The starting design is a 78-residue minibinder, modelled with one of its strands lying along an exposed strand of the target. That target is a putative restriction endonuclease domain-containing protein from Nocardiopsis kunsanensis, possibly just one domain of it.

Target sequence: MRSLRTVTVRIPDSEDRYVPDLAVVPTAVARSEVWLRSAEDLELAVEAVSSSSALHDWKARIKGYARAGVPLYLVTDPSKGGIALFSVPEGGKYQTVERAVPGASVHLGAPFALGIEAAALLQ

Starting design: MEEEIIEADGEEFIIIVDPKKRKADIYVDGKKKTLPLPPGKFASLRAFVDPKDPNKIIIVITLMENGKPKVSKMAIKQ

Computed backbone of the complex, before any changes:
Amino acid sequence: MRSLRTVTVRIPDSEDRYVPDLAVVPTAVARSEVWLRSAEDLELAVEAVSSSSALHDWKARIKGYARAGVPLYLVTDPSKGGIALFSVPEGGKYQTVERAVPGASVHLGAPFALGIEAAALLQ
Amino acid sequence: MEEEIIEADGEEFIIIVDPKKRKADIYVDGKKKTLPLPPGKFASLRAFVDPKDPNKIIIVITLMENGKPKVSKMAIKQ
Repeated sequence: MRSLRTVTVRIPDSEDRYVPDLAVVPTAVARSEVWLRSAEDLELAVEAVSSSSALHDWKARIKGYARAGVPLYLVTDPSKGGIALFSVPEGGKYQTVERAVPGASVHLGAPFALGIEAAALLQ
Repeated sequence: MEEEIIEADGEEFIIIVDPKKRKADIYVDGKKKTLPLPPGKFASLRAFVDPKDPNKIIIVITLMENGKPKVSKMAIKQ
């Protein structure tokens, strides 16, 4: 797995393009010479809510990543001190959401199979 | 970040945790159900579709009181 920062990601069957704060892809995908990546290639997308421009787009972003089948979408909110993990995309919708504050963890399934404690992502 | 409203929104549900009022309101398909919360500081929330019943949503809320986890759990059918 390889993390990519500041990568433009296109949602399939849409003109929507997002720049997540972090995108994690399989190593084989990361080696291709593509400057614009499909969201279908992502294993994990991470975005911080503190960007004011994202407030009105959250439902659209959640829907877009779920429709692309991105297994894990992680949202951090440093100003309010919490994180949220969306997972199990089925039928264009995430079937699971976890929220945690510092002292508690969200749990990433395969391929990561690990817990991330909220304080680690909120600095 | 104590006693603030905690919101967890899925595509088909909205969960609003209100630690001050010791409750969580769950909105599914325009219907509201309320889960009472035990004492404690909000720690985590997990909401997921029951693997055995795609019309059933499981909500688990964990609060910490004196270092001990206190759990409230609710199942809601759509």

The binder's fifth strand runs antiparallel to the target's, with binder A43, L45, A47 and V49 forming backbone hydrogen bonds to target V101, R99, V97 and Q95. Binder F42, S44, R46 and F48 rest against target V101, A100, E98 and T96, respectively. The binder's first two strands add contacts to target K63, K93, V97 and R99.

Nothing here is measured in a lab: every structure and every effect comes from computational prediction. Each mutant is built on and compared with the parent sequence, meaning the best design up to that point. Edits always name binder residues.

For the F42L mutant, we'd expect binding to be far weaker than the parent sequence's. Binder F42 lies against target V101 at one end of the paired strands, and with leucine there the complex cannot be placed reliably. Leucine is also hydrophobic, so the ring's size or flat shape probably matters. F42 stays.

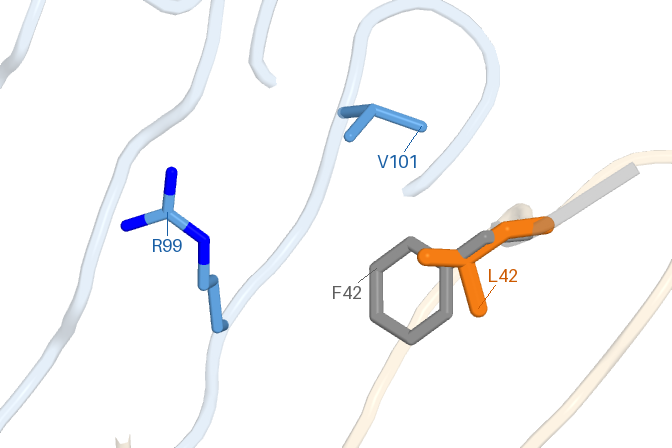
F42L near target R99 and V101, with the old side chain in gray, the new one in orange and target residues in blue. In every panel, a dashed line is a polar contact in that particular model; the description keeps to bonds found in a majority of the models.

A8Y leaves the binder no more or less sticky toward the target in the prediction. In the binder's first strand, A8 only grazes target V97, whereas tyrosine leans on target Q95 and hydrogen-bonds to its backbone. Binder E12 meanwhile loses its salt bridge to target K93, so gain and loss may cancel. The edit is not kept.

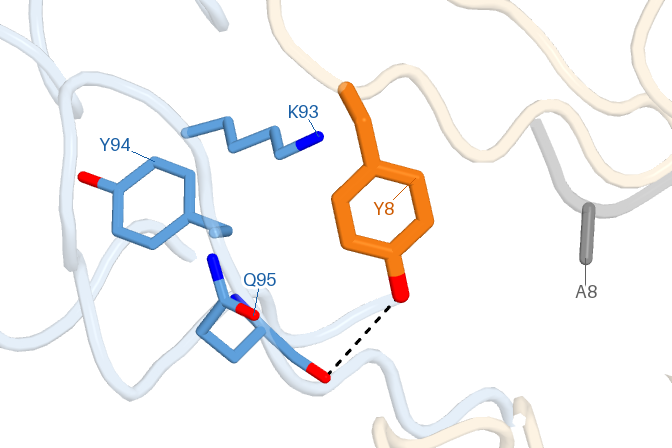
A8Y near target K93, Y94 and Q95, with the old binder laid onto the new pose.

The S44Q mutant should bind the target about as well as the parent sequence, going by the model. Binder S44 sits against target A100, and the longer glutamine instead hydrogen-bonds to target E98 and the backbone of S105. Such bonds often add little at a surface, where water offers the same partners. Serine remains.

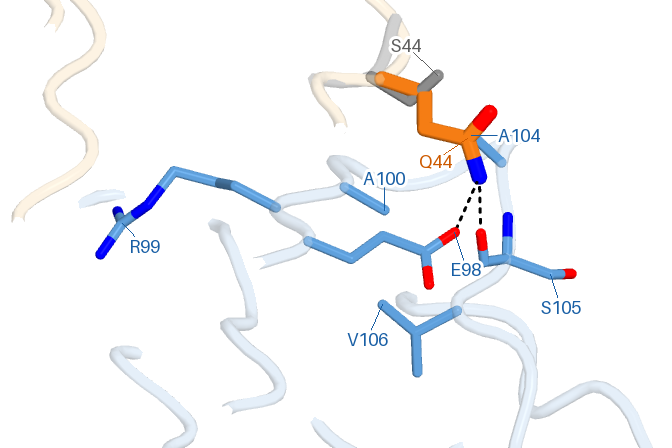
S44Q among target E98, A100, A104 and S105.

The I6Y mutant is predicted to engage the target far less strongly than the parent sequence does. Binder I6, in the first strand, rests against target R99, and tyrosine there leaves the binding mode uncertain. The longer, rigid ring may not fit the space that isoleucine fills. I6 is retained.

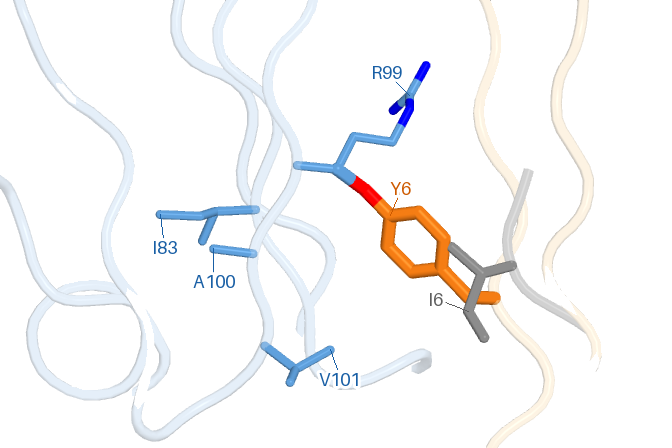
I6Y near target I83, R99 and V101.

Predicted binding strength for the R46K mutant is higher than for the parent sequence. Binder R46, midway along the pairing strand, touches target E98 and forms a salt bridge with it. Lysine loses that bridge but lies against both target T96 and E98. Its slimmer chain may fit this surface better, though the contacts alone do not settle the reason. This mutant becomes the parent sequence.

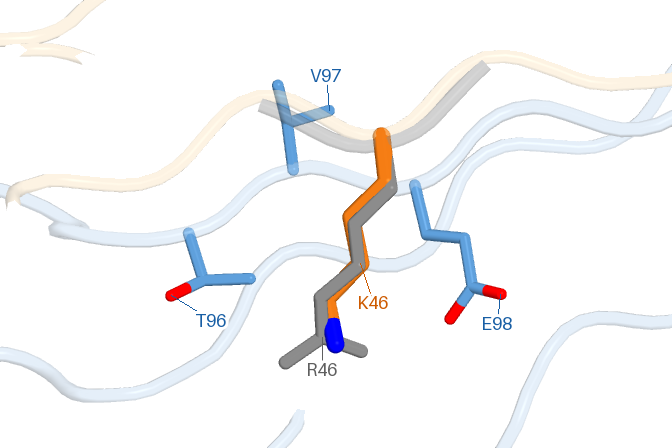
R46K beside target T96, V97 and E98.

For I6A+F42V+A43G+K46D, we'd expect much weaker binding than the parent sequence's. No dependable complex emerges. The edits shrink binder I6, by now only brushing target R99, and remove the ring against target V101. They also put flexible glycine in the pairing strand and a negative charge next to target E98. Any of these could hurt, and none is kept.

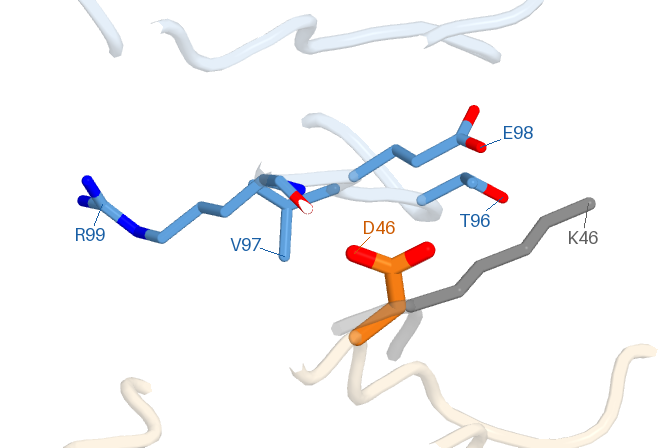
K46D near target T96 and E98, with the mutant laid onto the earlier design's pose.

G10A+L45Q+K46V+V49L makes the binder far less sticky toward the target in the prediction. Binder G10 is a loop residue that skims target K93, L45 and V49 pair with the target backbone, and K46 covers target T96 and E98. The mutant has no trustworthy placement, so the loss cannot be traced to a particular edit. The parent sequence stands.

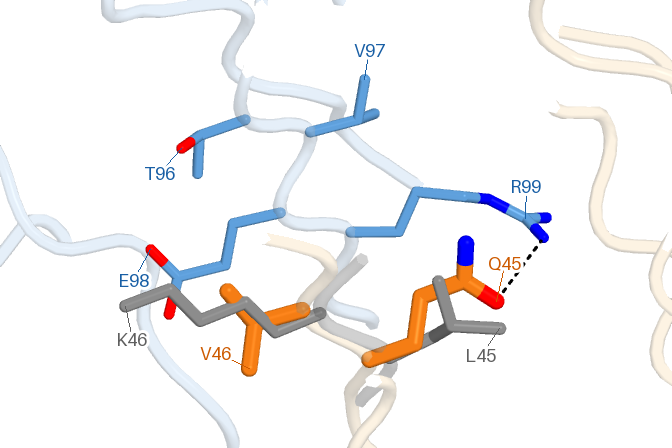
L45Q and K46V opposite target T96, V97, E98 and R99.

The V49I mutant is expected to bind as well as the parent sequence. Isoleucine preserves the backbone hydrogen bond to target Q95, although it loses valine's side-chain contact there. Both residues branch close to the backbone and suit strands, which may be enough at this end of the pairing. Valine stays.

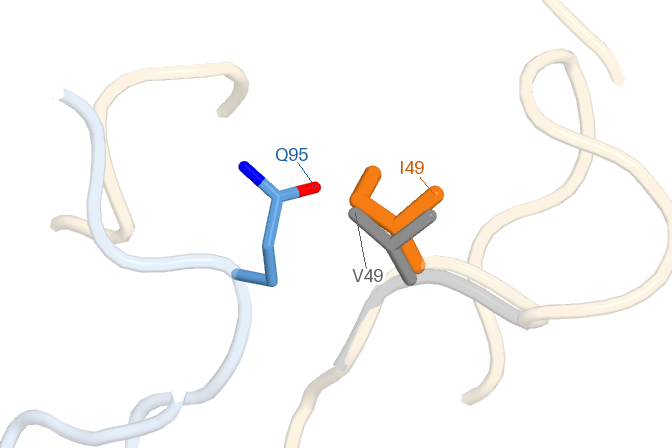
V49I beside target Q95.

The A8K+A43Q+S44D+A47S mutant engages the target far less strongly than the parent sequence, as modelled. Binder A8 has no lasting target contact in the parent sequence, but A43 and A47 pair with target V101 and V97, and S44 touches A100. The mutant finds no convincing position. Polar groups facing the valines, or aspartate near target E98, are plausible causes that this mutant cannot separate. All are dropped.

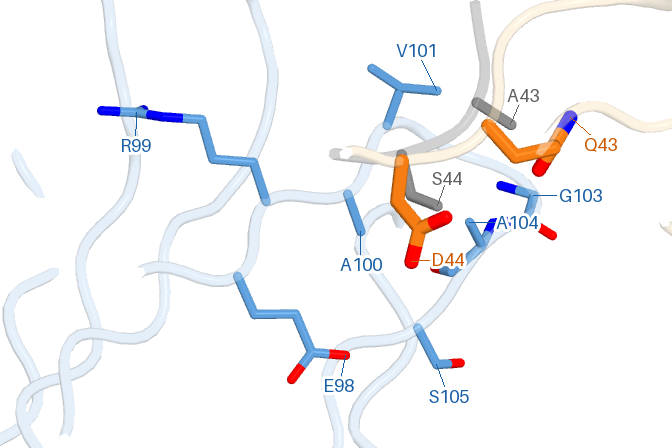
A43Q and S44D near target E98, A100, V101 and A104.

Computed binding strength for A43V is far lower than for the parent sequence. Binder A43 makes a backbone hydrogen bond with target V101, and with valine the model cannot settle on a complex. Since valine normally favors strands, crowding is the likelier explanation: there may be little room for more than a methyl group. Alanine is retained.

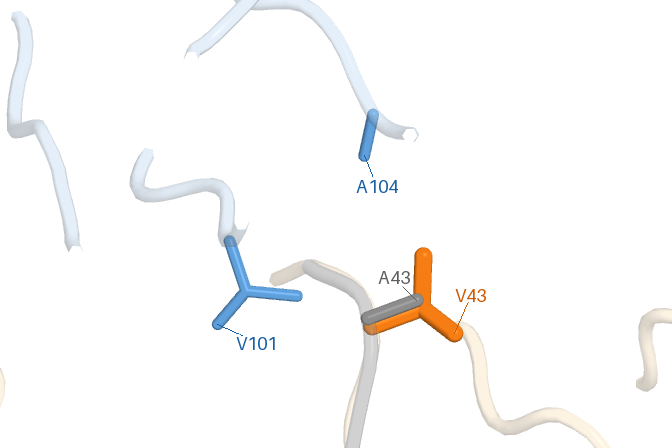
A43V beside target V101 and A104.

For I5P+E7L+A8V+V60Q, we'd expect binding to be stronger than the parent sequence's. None of these binder positions holds a persistent target contact beforehand. Afterward, V8 nestles against target V97 and R99, and L7 brushes R99, while P5 in a loop and Q60 in the sixth strand still make no lasting contact. Added hydrophobic contact from the first strand is a reasonable explanation, but no edit is tested alone. All four carry forward into the new parent sequence.

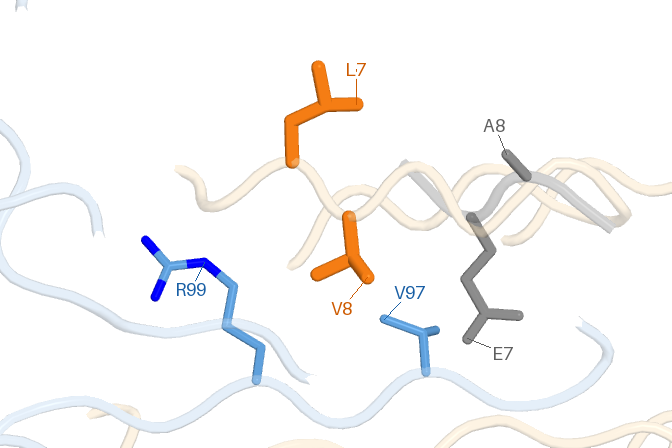
A8V and E7L near target V97 and R99, with the old binder laid onto the new pose.

S44T+L45V+F48Y+V49R renders the binder less sticky toward the target, according to the prediction. Binder T44 and Y48 still meet target A100 and T96, and V45 and R49 preserve the backbone pairing. There are even new hydrogen bonds, from binder R49 to target Q95 and from binder L7 to target R99. The contacts do not explain the decline, and the edits are discarded.

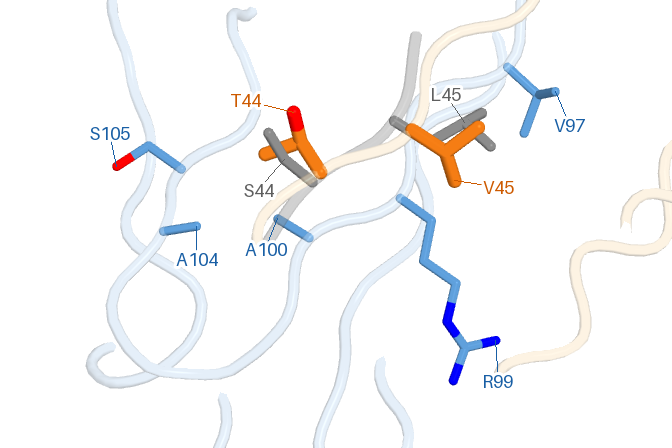
S44T and L45V near target V97, R99, A100 and A104.

The V8W+D9Y+A43W+S44I mutant is predicted to bind far less tightly than the parent sequence. It replaces binder V8, which fits against target V97 and R99, and removes the charge behind binder D9's salt bridge to target K59. It also adds bulk opposite target V101 and A100. No reliable complex results. Tryptophan at binder position 43 is suspect given A43V, but the blame cannot be assigned, and nothing is kept.

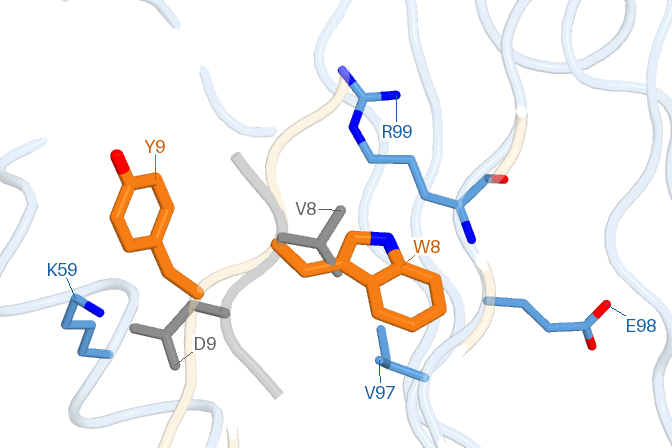
D9Y and V8W near target K59, V97 and R99, with the mutant laid onto the earlier design's pose.

The S44I mutant engages the target far less strongly than the parent sequence in the model. Replacing the serine against target A100 is enough by itself to leave the placement uncertain. Glutamine was tolerated here, so the trouble is probably isoleucine's branching near the backbone or its lack of a polar group, rather than size alone. Serine stays.

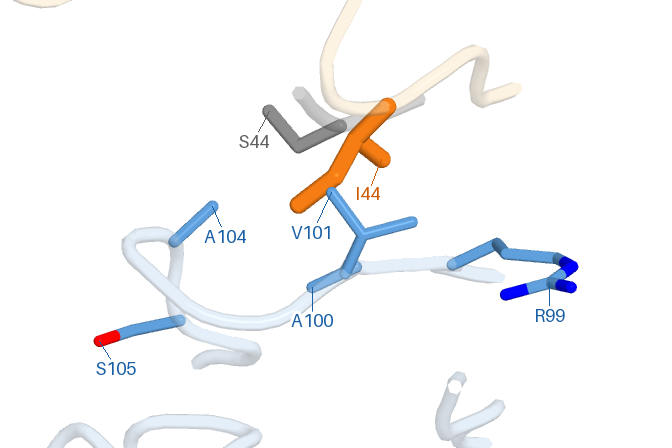
S44I near target A100, A104 and S105, with the mutant laid onto the earlier design's pose.

Predicted binding strength for S44R is level with the parent sequence. Arginine keeps the contact with target A100, reaches A104, forms a salt bridge with E98 and hydrogen-bonds to the S105 backbone. Binder E12 also comes against target K93. As with glutamine, a flexible polar chain appears to fit without a net benefit, perhaps because holding it still has a cost. The edit is not adopted.

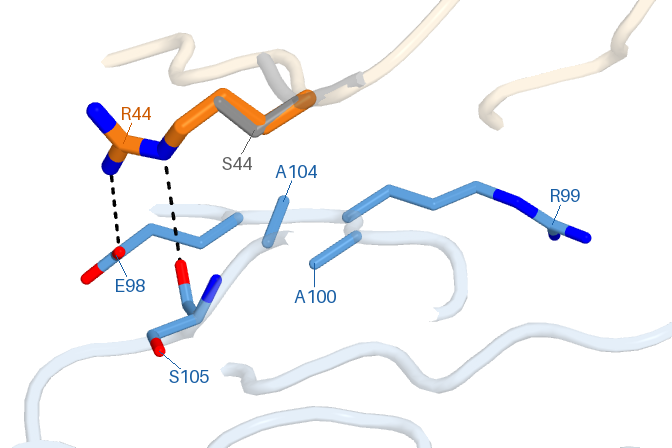
S44R among target E98, A100, A104 and S105.

For the L45Q mutant, we'd expect weaker binding than the parent sequence's. The backbone hydrogen bond from binder position 45 to target R99 survives, so the contacts show no clear cause. Leucine may supply hydrophobic support beside the paired strands that polar glutamine cannot. L45 remains.

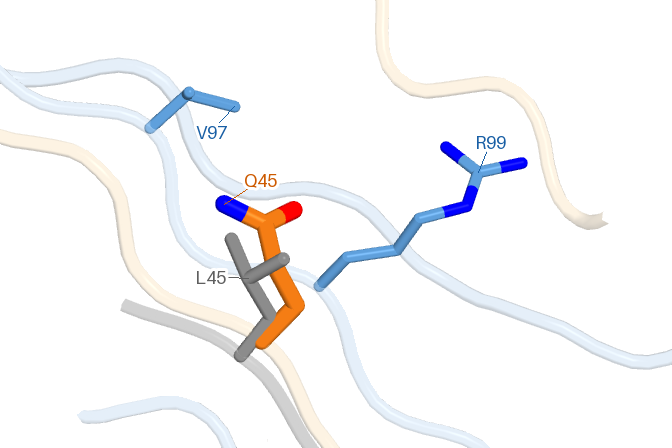
L45Q opposite target V97 and R99.

E11L leaves the binder about as sticky toward the target as before, by prediction. Binder E11, in the second strand, only lightly touches target I62, K63 and K93, whereas leucine settles against target Y94 and V97. That hydrophobic contact brings no evident gain, and the parent sequence is unchanged.

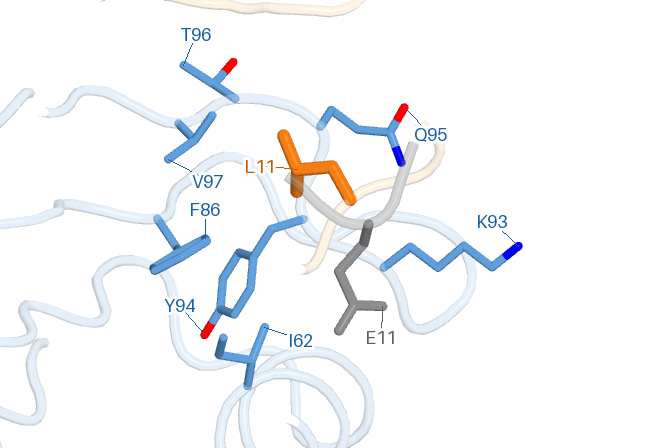
E11L near target I62, K93, Y94 and V97.

The E11N mutant is expected to bind the target more tightly than the parent sequence. Asparagine gives up glutamate's faint contacts and makes no lasting ones of its own, but the binder shifts. Binder I6 now meets target V97, and binder L7 meets target I62 and K63. Lost in exchange are the salt bridges from binder D9 to target K59 and binder E12 to target K93, along with binder F13's contact with target V97. The benefit is probably indirect, through a better seat for the first strand. Removing the charge seems insufficient to explain it, since leucine does that too. E11N is kept.

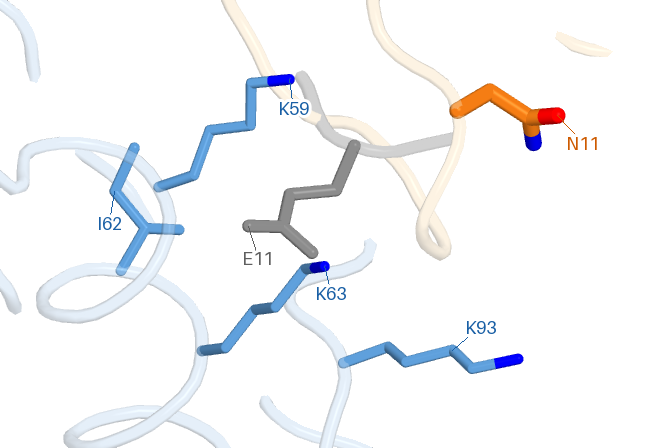
E11N near target K59, I62, K63 and K93.

The best design overall is therefore I5P+E7L+A8V+E11N+R46K+V60Q. It is predicted to bind far better than the starting design, and its interface is modelled with confidence.

Final design: MEEEPILVDGNEFIIIVDPKKRKADIYVDGKKKTLPLPPGKFASLKAFVDPKDPNKIIIQITLMENGKPKVSKMAIKQ

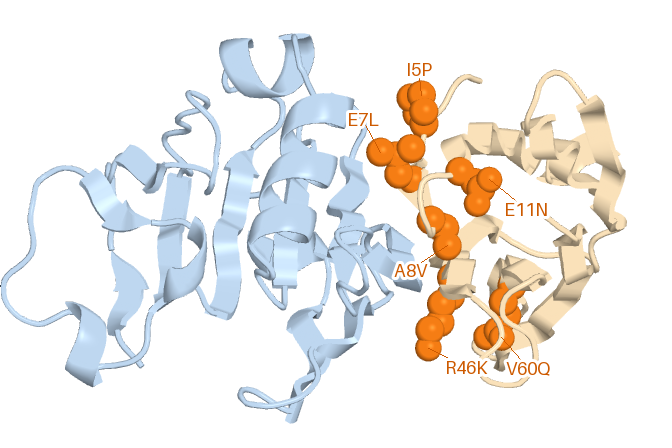
The whole final complex, with the target in pale blue, the binder in pale orange and side chains that differ from the start as orange spheres.

The predictions favor a binder that pairs a strand with target Q95 through V101, using the backbone at binder positions 43, 45, 47 and 49. Along that strand they prefer phenylalanine at 42 against target V101, a small alanine at 43, leucine at 45, and lysine over arginine at 46 beside target E98. Position 44 accepts serine or a flexible polar residue, and 49 accepts valine or isoleucine. A47 and F48 persist in the final design but are never edited alone.

They also favor an aliphatic first strand, with binder I6 and V8 covering target V97 and binder L7 against the target helix at I62 and K63, together with asparagine at binder position 11. Around this patch, the final model has salt bridges from binder E3 to target R99 and binder E12 to target K59, plus a backbone bond from binder D9 to target Y94.

The single edits to avoid, on these predictions, are F42L, A43V, S44I and I6Y, each at a large cost, and L45Q at a more moderate one. Extra hydrogen bonds or salt bridges from binder position 44 bring no predicted gain, which suggests that this surface rewards a close fit more than added polar contacts.